# Antibody substitutions against a tail fiber protein

The starting design is an antibody Fv, modelled with loops from both chains resting on the strands and adjoining loops of its target, a tail fiber protein (possibly a single domain of it).

Target: MIERENVNVMVELGDRVKVDNPVDLQLKLNQLGQRLVDRLPTGYNVKLVRDGQFSFLLGIISQRGIVEQQFGIQWNPVSKFVTWAGVL

Starting design: VH: QVQLQQSGDDLVKPGASVKLSCKASGYTFTDYAMDWIKQRPGQGLEWIGRIYPSNGETYYNEIFKGKATLTVDISSSTAYIQLSSLSSEDSAVYFCARGSQLFPYFEYWGQGTSVTVSS VL: DIQMTQSPASLSASVGETVTITCRTSGDINGYLAWYQQKQGKSPQLLVYNAKNLADGVPSRFSGSGSVTQYTLKISSLQPEDFGNYYCQHYTFLSSTFGGGTKVEIK

Backbone model:
């Protein structure tokens, strides 16, 4: 099970962050994903899916392929702020 | 008003294939996943798979791999399921359902399409 | 893989009673669970999402609770229109699993 501090790190990085466009957001989320993989147990993976024009899904997947946590990431094209949602 | 309008019921022969459609309206088709669910007569709900129209990625219940193929046509806002090598076990109602913005719990369901595989 | 056990398979209750349906999982599903009602011949309808959030338009006599591996749907003050089948669903962005269902009959 992934501890809550990993979730808090994502929320901190996602909330109040301005991003210029969805391509830059995807790059930043890929970088975040790599940092998470480096801190997770061996065999864990992080998967990022762009599920809409302004939205992404990020999941933490165990060695056995079980999704242990997942988050929605939404970008506002007017304010350029990013928001995160997930169940802890 | 979100609507998922499914194609009409089918009577098909064993060994044939059928392609069912689910036409979406009232929302941006590429912003949500589309799922397919099977329900045999008098039985419970069984998840078949999911497709993300924005990128074409598909995810399947293992027992439907090789049986079901999910596709979309973005220009017509229509999702499809193709069922191959039909047998009596494939006789069921098939639903399409739209996931929520963040996660695929199903706020909206199509009316269902009944497929009957003749003996 | 996460296995879902829904209980009871059926129940009978009188109008005005409170009933509880349980969904148990083989591992922690982190609240990624929904409840549906399905009346005969109709499509399922969402009642509860993310374990405890009531969907729009659903009467307040429905409530969801639970965590980790055990989740419950409670129907307080059962009404005649509440009979039918109920299903729990565990979901992720990769896959979904339904419980076996509970038939609720009015005495």

All structures and binding outcomes here are computed, not measured. H: and L: mark the binder's heavy and light chains, and unprefixed residues belong to the target. Numbering is sequential along each chain.

In CDR-L3, L:Phe93 lies against Lys47, Val49, Leu57, Gly59 and Val67, while L:Leu94 touches Lys47 and Val67. In CDR-H3, H:Phe103 covers Gln70, Phe71 and Gly86. L:Tyr32 hydrogen-bonds to the backbone of Gln70 and Val87, and H:Ser54 to that of Arg50. Each candidate modifies the best design so far, initially this one.

1. Suppose we put aspartate in place of H:Glu57, histidine in place of H:Phe103, tryptophan in place of L:Asp28 and glutamate in place of L:Phe93. Would predicted binding get an upgrade? No, a large downgrade. No reliable pose emerges. Burying a charge in L:Phe93's largely nonpolar site is plausibly costly, though any of the four substitutions could contribute.

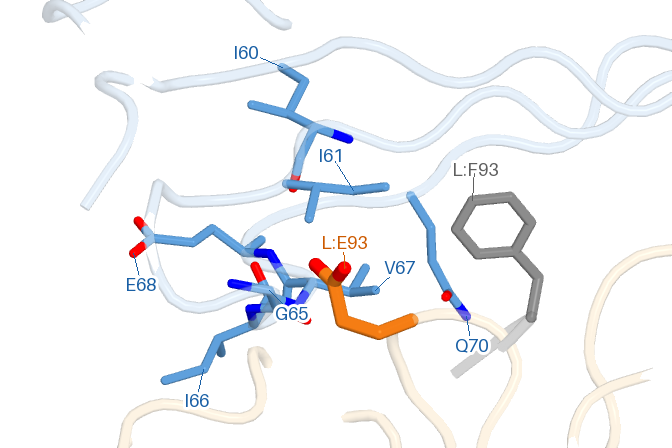
Glutamate in place of L:Phe93, overlaid on the earlier pose near Ile61, Val67 and Gln70, with old side chains gray, new ones orange and target residues blue. Only one of the repeated predictions is pictured each time, with dashes for its possible hydrogen bonds; the text goes by what most predictions agree on, which may be fewer bonds.

2. True or false: isoleucine in place of L:Phe93, with phenylalanine in place of L:Leu94, is predicted to outperform the best design so far. False, they roughly tie. The binder sits differently: L:Ile93 touches Lys47, Ile61 and Gly65, sharing a backbone hydrogen bond with Gly65, and L:Phe94 meets Arg64 and Gly65. These contacts apparently just offset those lost, and the starting design stays.

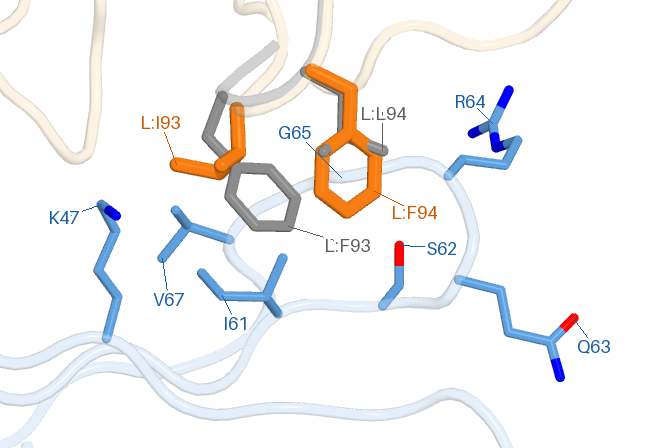
Isoleucine in place of L:Phe93 and phenylalanine in place of L:Leu94 near Ile61, Arg64 and Gly65, with the old binder overlaid on the new pose.

3. Does serine in place of H:Asp31, with glutamine in place of H:Ser54, improve predicted binding? No, it is a large regression. H:Ser54 bonded to the Arg50 backbone, and H:Asp31 grazed the loop from Asp51 to Gln53. With the new pose uncertain, neither substitution can be singled out.

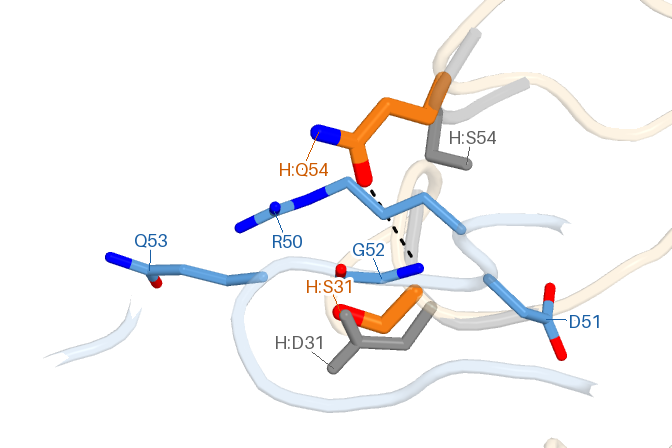
Serine in place of H:Asp31 and glutamine in place of H:Ser54, beside Arg50 through Gln53.

4. Can a candidate with threonine in place of H:Asn55 and lysine in place of L:Leu94 out-bind the best design so far in the model? No, it falls far short. It has no dependable pose. H:Asn55 made little contact, but L:Leu94 lay against Lys47, which might repel another lysine.

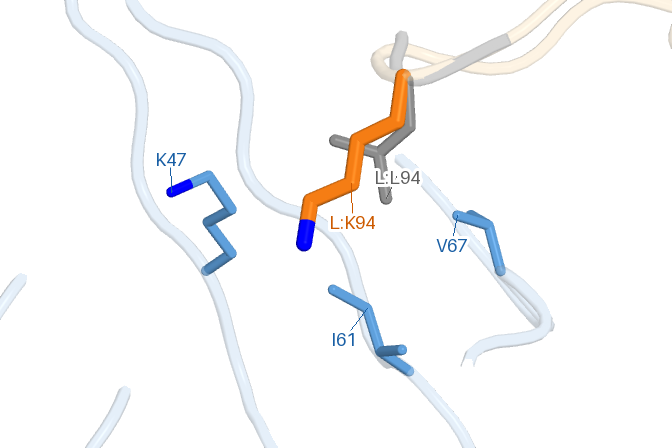
Lysine in place of L:Leu94, overlaid on the earlier pose near Lys47, Ile61 and Val67.

5. Suppose we put valine in place of L:Leu94. Would that be a predicted upgrade? No, a downgrade. Valine is also hydrophobic, but shorter and branched nearer the backbone. It may fit less well against Lys47 and Val67, although the pose is too uncertain to tell.

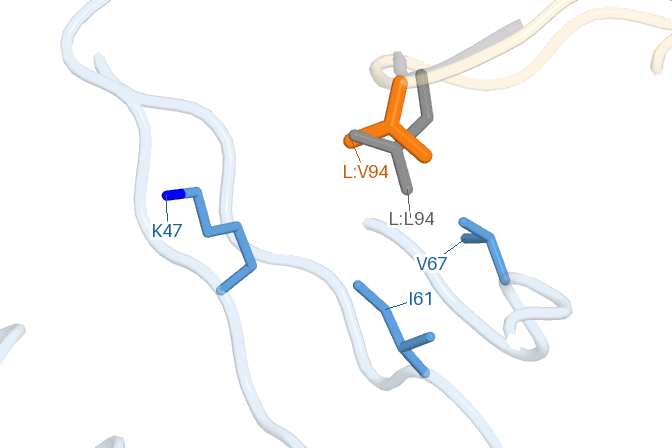
Valine in place of L:Leu94, near Lys47, Ile61 and Val67.

6. True or false: tyrosine in place of H:Asn55, with threonine in place of H:Phe103, should outperform the best design so far. False, it is predicted to underperform. No clear pose results. Threonine probably cannot cover Gln70, Phe71 and Gly86 as the ring did, though the tyrosine may also matter.

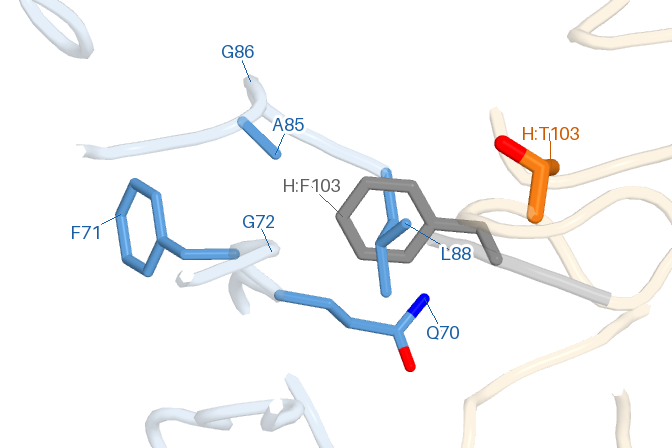
Threonine in place of H:Phe103, near Gln70, Phe71 and Gly86.

7. Does glycine in place of H:Leu102, with aspartate in place of H:Phe103, improve modelled binding? No, it is a steep regression. The pose is unresolved. Glycine removes the side chain that met Ala85, and aspartate brings charge to an uncharged patch, so both could hurt.

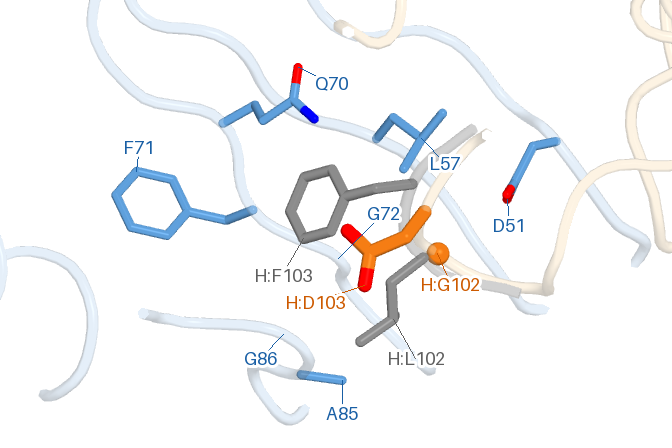
Glycine in place of H:Leu102 and aspartate in place of H:Phe103, near Phe71, Ala85 and Gly86.

8. Can tyrosine in place of H:Phe103, with histidine in place of L:Leu94, deliver stronger predicted binding? No, it falls far short. Again the binder has no settled position. The ring survives, but its added hydroxyl may not fit near Phe71 and Gly86, or histidine may sit poorly against Lys47 and Val67.

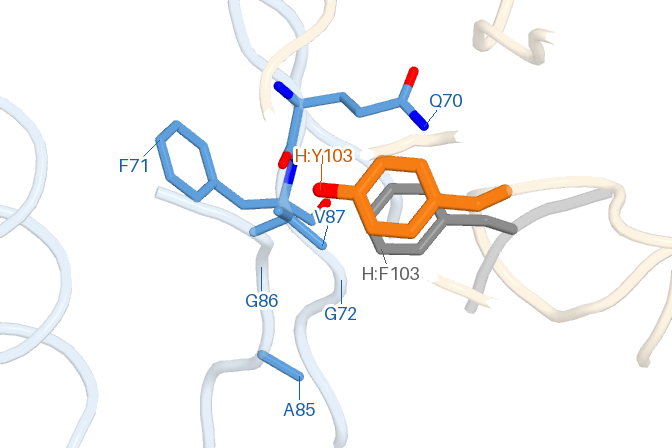
Tyrosine in place of H:Phe103, overlaid on the earlier pose near Gln70, Phe71 and Gly86.

9. Suppose CDR-H3 takes arginine in place of H:Gln101, glutamine in place of H:Phe103, leucine in place of H:Phe106 and aspartate in place of H:Glu107. Is an upgrade expected? No, a downgrade. The pose is doubtful. Of these four residues only H:Phe103 made substantial contact, so its loss is the likeliest cause, though the others could reshape the loop.

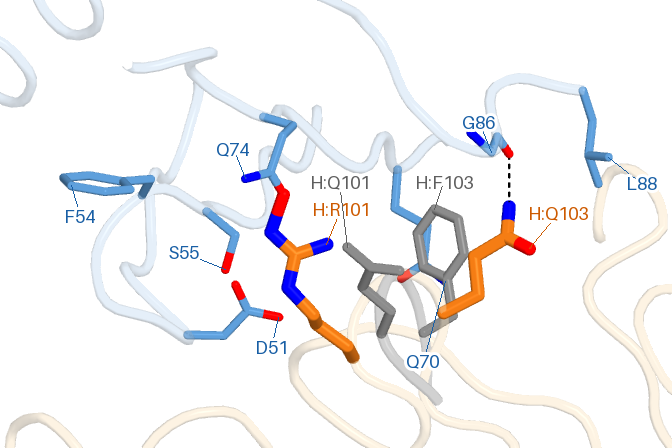
Arginine in place of H:Gln101 and glutamine in place of H:Phe103, near Asp51, Gln70 and Gln74.

10. True or false: tyrosine in place of H:Ser54 is predicted to outperform the best design so far. True, by a wide margin. Serine offered one hydrogen bond to the Arg50 backbone, whereas tyrosine lies along Arg50, Asp51, Gly52 and Gln53. Its broad ring probably suits this turn because glycine leaves room for close approach. This candidate becomes the best design so far.

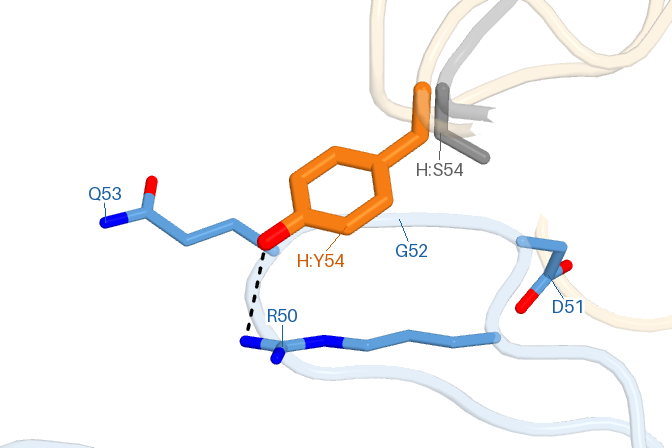
Tyrosine in place of H:Ser54, beside Arg50 through Gln53.

11. Does glutamine in place of H:Asn55 improve predicted binding? No, it is about the same. In the current design H:Asn55 hydrogen-bonds to the Arg50 backbone, while the longer glutamine simply rests against Arg50. A new salt bridge between H:Glu57 and Lys47 may compensate. Asparagine stays.

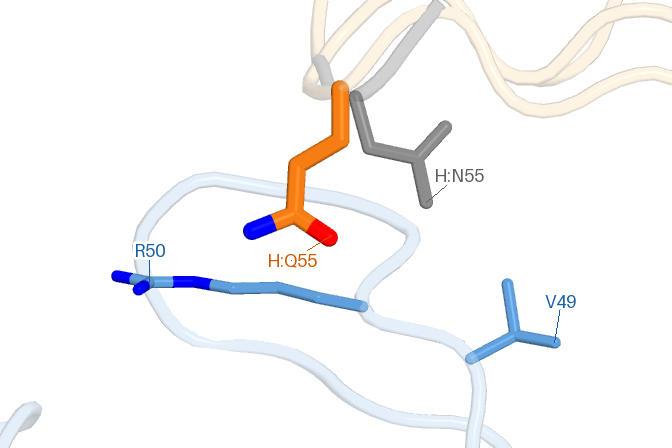
Glutamine in place of H:Asn55, near Val49 and Arg50.

12. Can arginine in place of L:Asn30, with glutamine in place of L:Leu94, out-bind the best design so far in the model? Yes, it can. Arginine keeps the hydrogen bond to the Glu68 backbone, adds one to the Ile2 backbone and lies against Gln69, despite the like charge of nearby Arg4. Glutamine touches Val67 but loses Lys47. Elsewhere, H:Glu57 pairs with Lys47, H:Tyr59 meets Val49 and H:Phe103 gains contact with Phe71, while H:Asn55 loses its bond to Arg50. Arginine's reach may explain the gain, but it is not tested alone. Both substitutions carry forward.

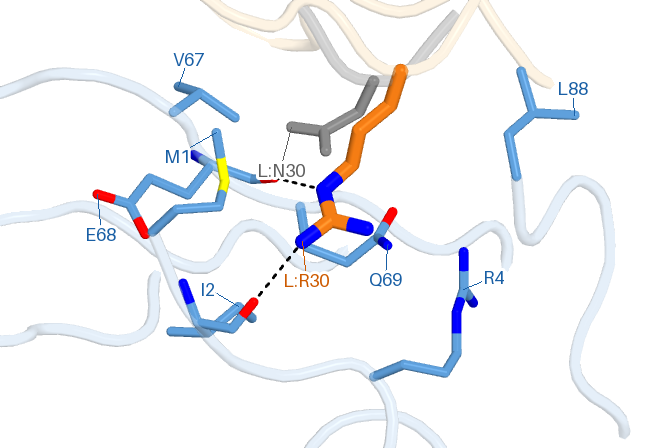
Arginine in place of L:Asn30, near Ile2, Arg4, Glu68 and Gln69.

13. Suppose we put serine in place of H:Ala33. Would that be a predicted upgrade? No, a large downgrade. The pose becomes unreliable, yet the alanine had no consistent contact with the target, so contacts do not explain this result.

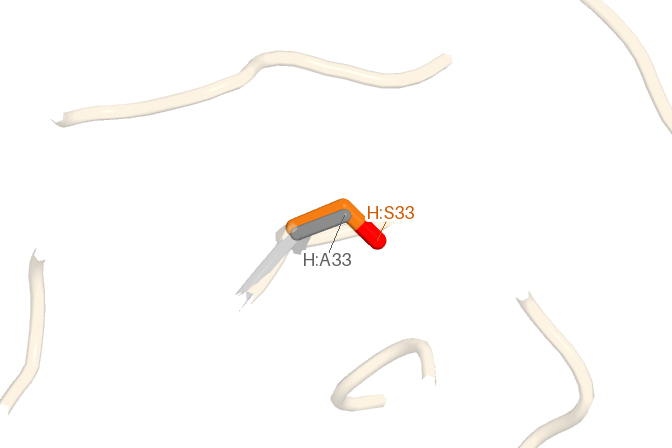
Serine in place of H:Ala33, overlaid on the earlier pose, with no target residue close enough to show.

14. True or false: glycine in place of both H:Thr30 and H:Glu57, methionine in place of H:Tyr32 and tryptophan in place of L:Tyr32 should together outperform the best design so far. False, predicted binding is far worse. No credible pose remains. H:Thr30 and H:Tyr32 only brushed the target, but H:Glu57 held the Lys47 salt bridge, and L:Tyr32 hydrogen-bonded to Gln69 and the backbone of Gln70, Gly86 and Leu88. Either loss could matter.

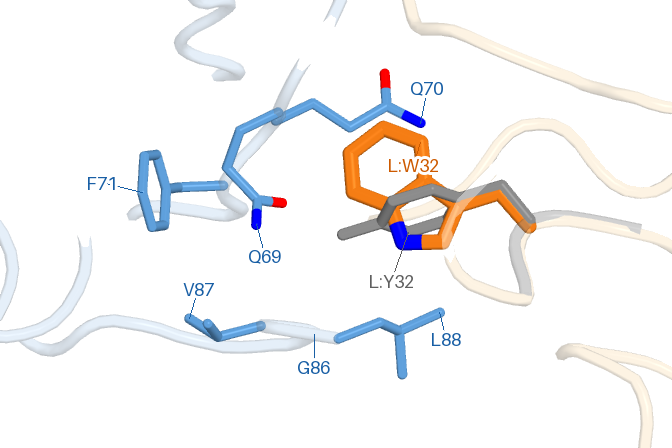
Tryptophan in place of L:Tyr32, overlaid on the earlier pose near Gln69, Gln70 and Leu88.

15. Does serine in place of H:Ala33, arginine in place of H:Gln101 and leucine in place of both L:Phe93 and L:Gln94 improve predicted binding? Yes, it is an improvement. L:Leu93 keeps most of phenylalanine's contacts and the backbone hydrogen bond to Gln70, trading Ile61 for Leu58. The restored L:Leu94 regains Lys47, and H:Tyr54 gains a hydrogen bond to Arg50. H:Arg101 only grazes Asp51 and Gln74, as glutamine did. H:Ser33 makes no lasting contact, and why it is tolerated here is unclear. The leucines may fit better, but no substitution can claim the credit alone. All four carry forward.

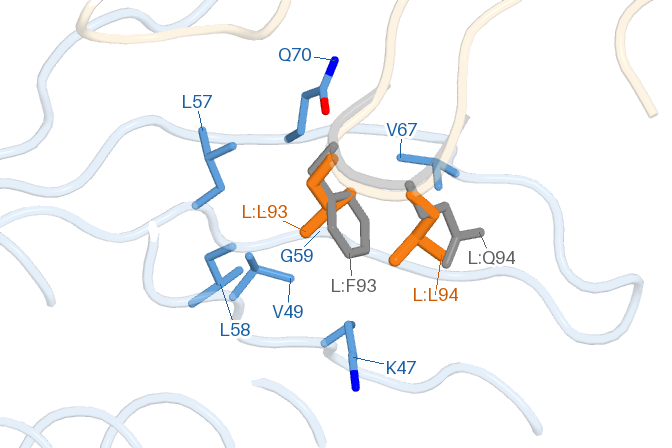
Leucine in place of L:Phe93 and L:Gln94, near Lys47, Val49, Leu57 and Val67.

16. Can glutamine in place of L:Tyr32 out-bind the best design so far in the model? No, it falls short. Glutamine still touches and hydrogen-bonds to Gln70, but loses Gln69 and Leu88, and L:Asp28 leaves Met1. Tyrosine's ring and hydroxyl seem better able to span this site.

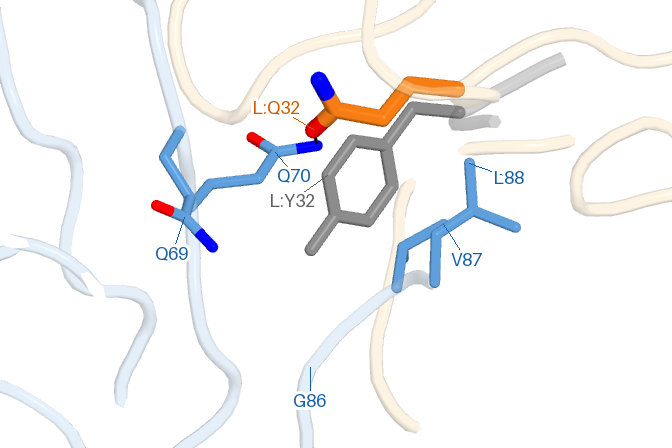
Glutamine in place of L:Tyr32, near Gln69, Gln70 and Leu88.

17. Suppose we put serine in place of H:Tyr54. Would that be a predicted upgrade? No, a downgrade. Serine touches only Asp51, giving up the Arg50 hydrogen bond and the packing along Arg50, Gly52 and Gln53. H:Leu102 gains Gln74, while L:Leu94 loses Lys47. This reversal supports the inference that the ring's coverage matters.

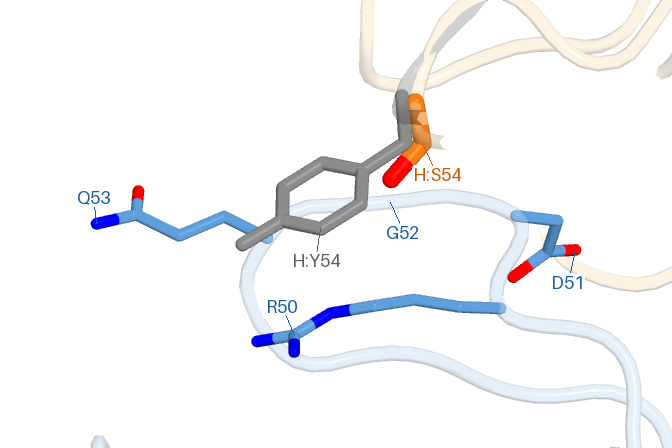
Serine in place of H:Tyr54, beside Arg50 through Gln53.

The best design overall is candidate 15: VH: QVQLQQSGDDLVKPGASVKLSCKASGYTFTDYSMDWIKQRPGQGLEWIGRIYPYNGETYYNEIFKGKATLTVDISSSTAYIQLSSLSSEDSAVYFCARGSRLFPYFEYWGQGTSVTVSS VL: DIQMTQSPASLSASVGETVTITCRTSGDIRGYLAWYQQKQGKSPQLLVYNAKNLADGVPSRFSGSGSVTQYTLKISSLQPEDFGNYYCQHYTLLSSTFGGGTKVEIK

It differs from the start by H:Ser33, H:Tyr54, H:Arg101, L:Arg30 and L:Leu93. Its predicted binding is far better, and its interface is modelled with confidence.

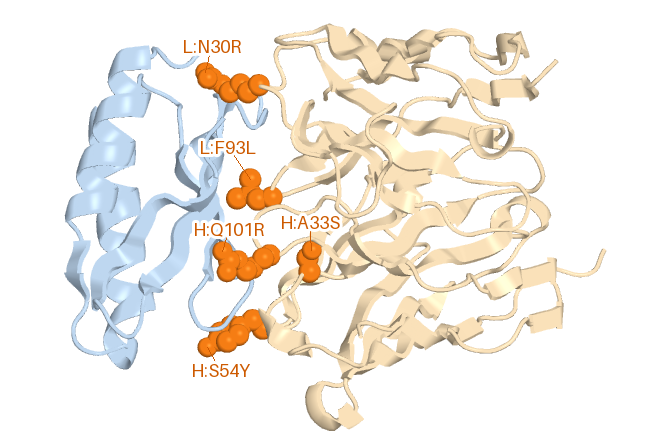
The final complex, with the target pale blue, the binder pale orange and side chains that differ from the start as orange spheres.

The predictions favor tyrosine at H:54, covering the turn from Arg50 to Gln53, and at L:32, bridging Gln69, Gln70 and Leu88. Both have support from single substitutions. They also favor a hydrophobic residue at L:93 against Val49, Leu57 and Val67, leucine at L:94 beside it, and phenylalanine at H:103 over Gln70, Phe71 and Gly86. Every candidate replacing that phenylalanine fares worse, though always with other substitutions present. At the edges, the best model has arginine at L:30 reaching the Ile2 and Glu68 backbone, and glutamate at H:57 pairing with Lys47.

The predictions argue against shrinking either tyrosine or using valine at L:94 and, less directly, against charges at L:93, L:94 or H:103. Even a position without contacts, such as H:33, is not automatically safe to change.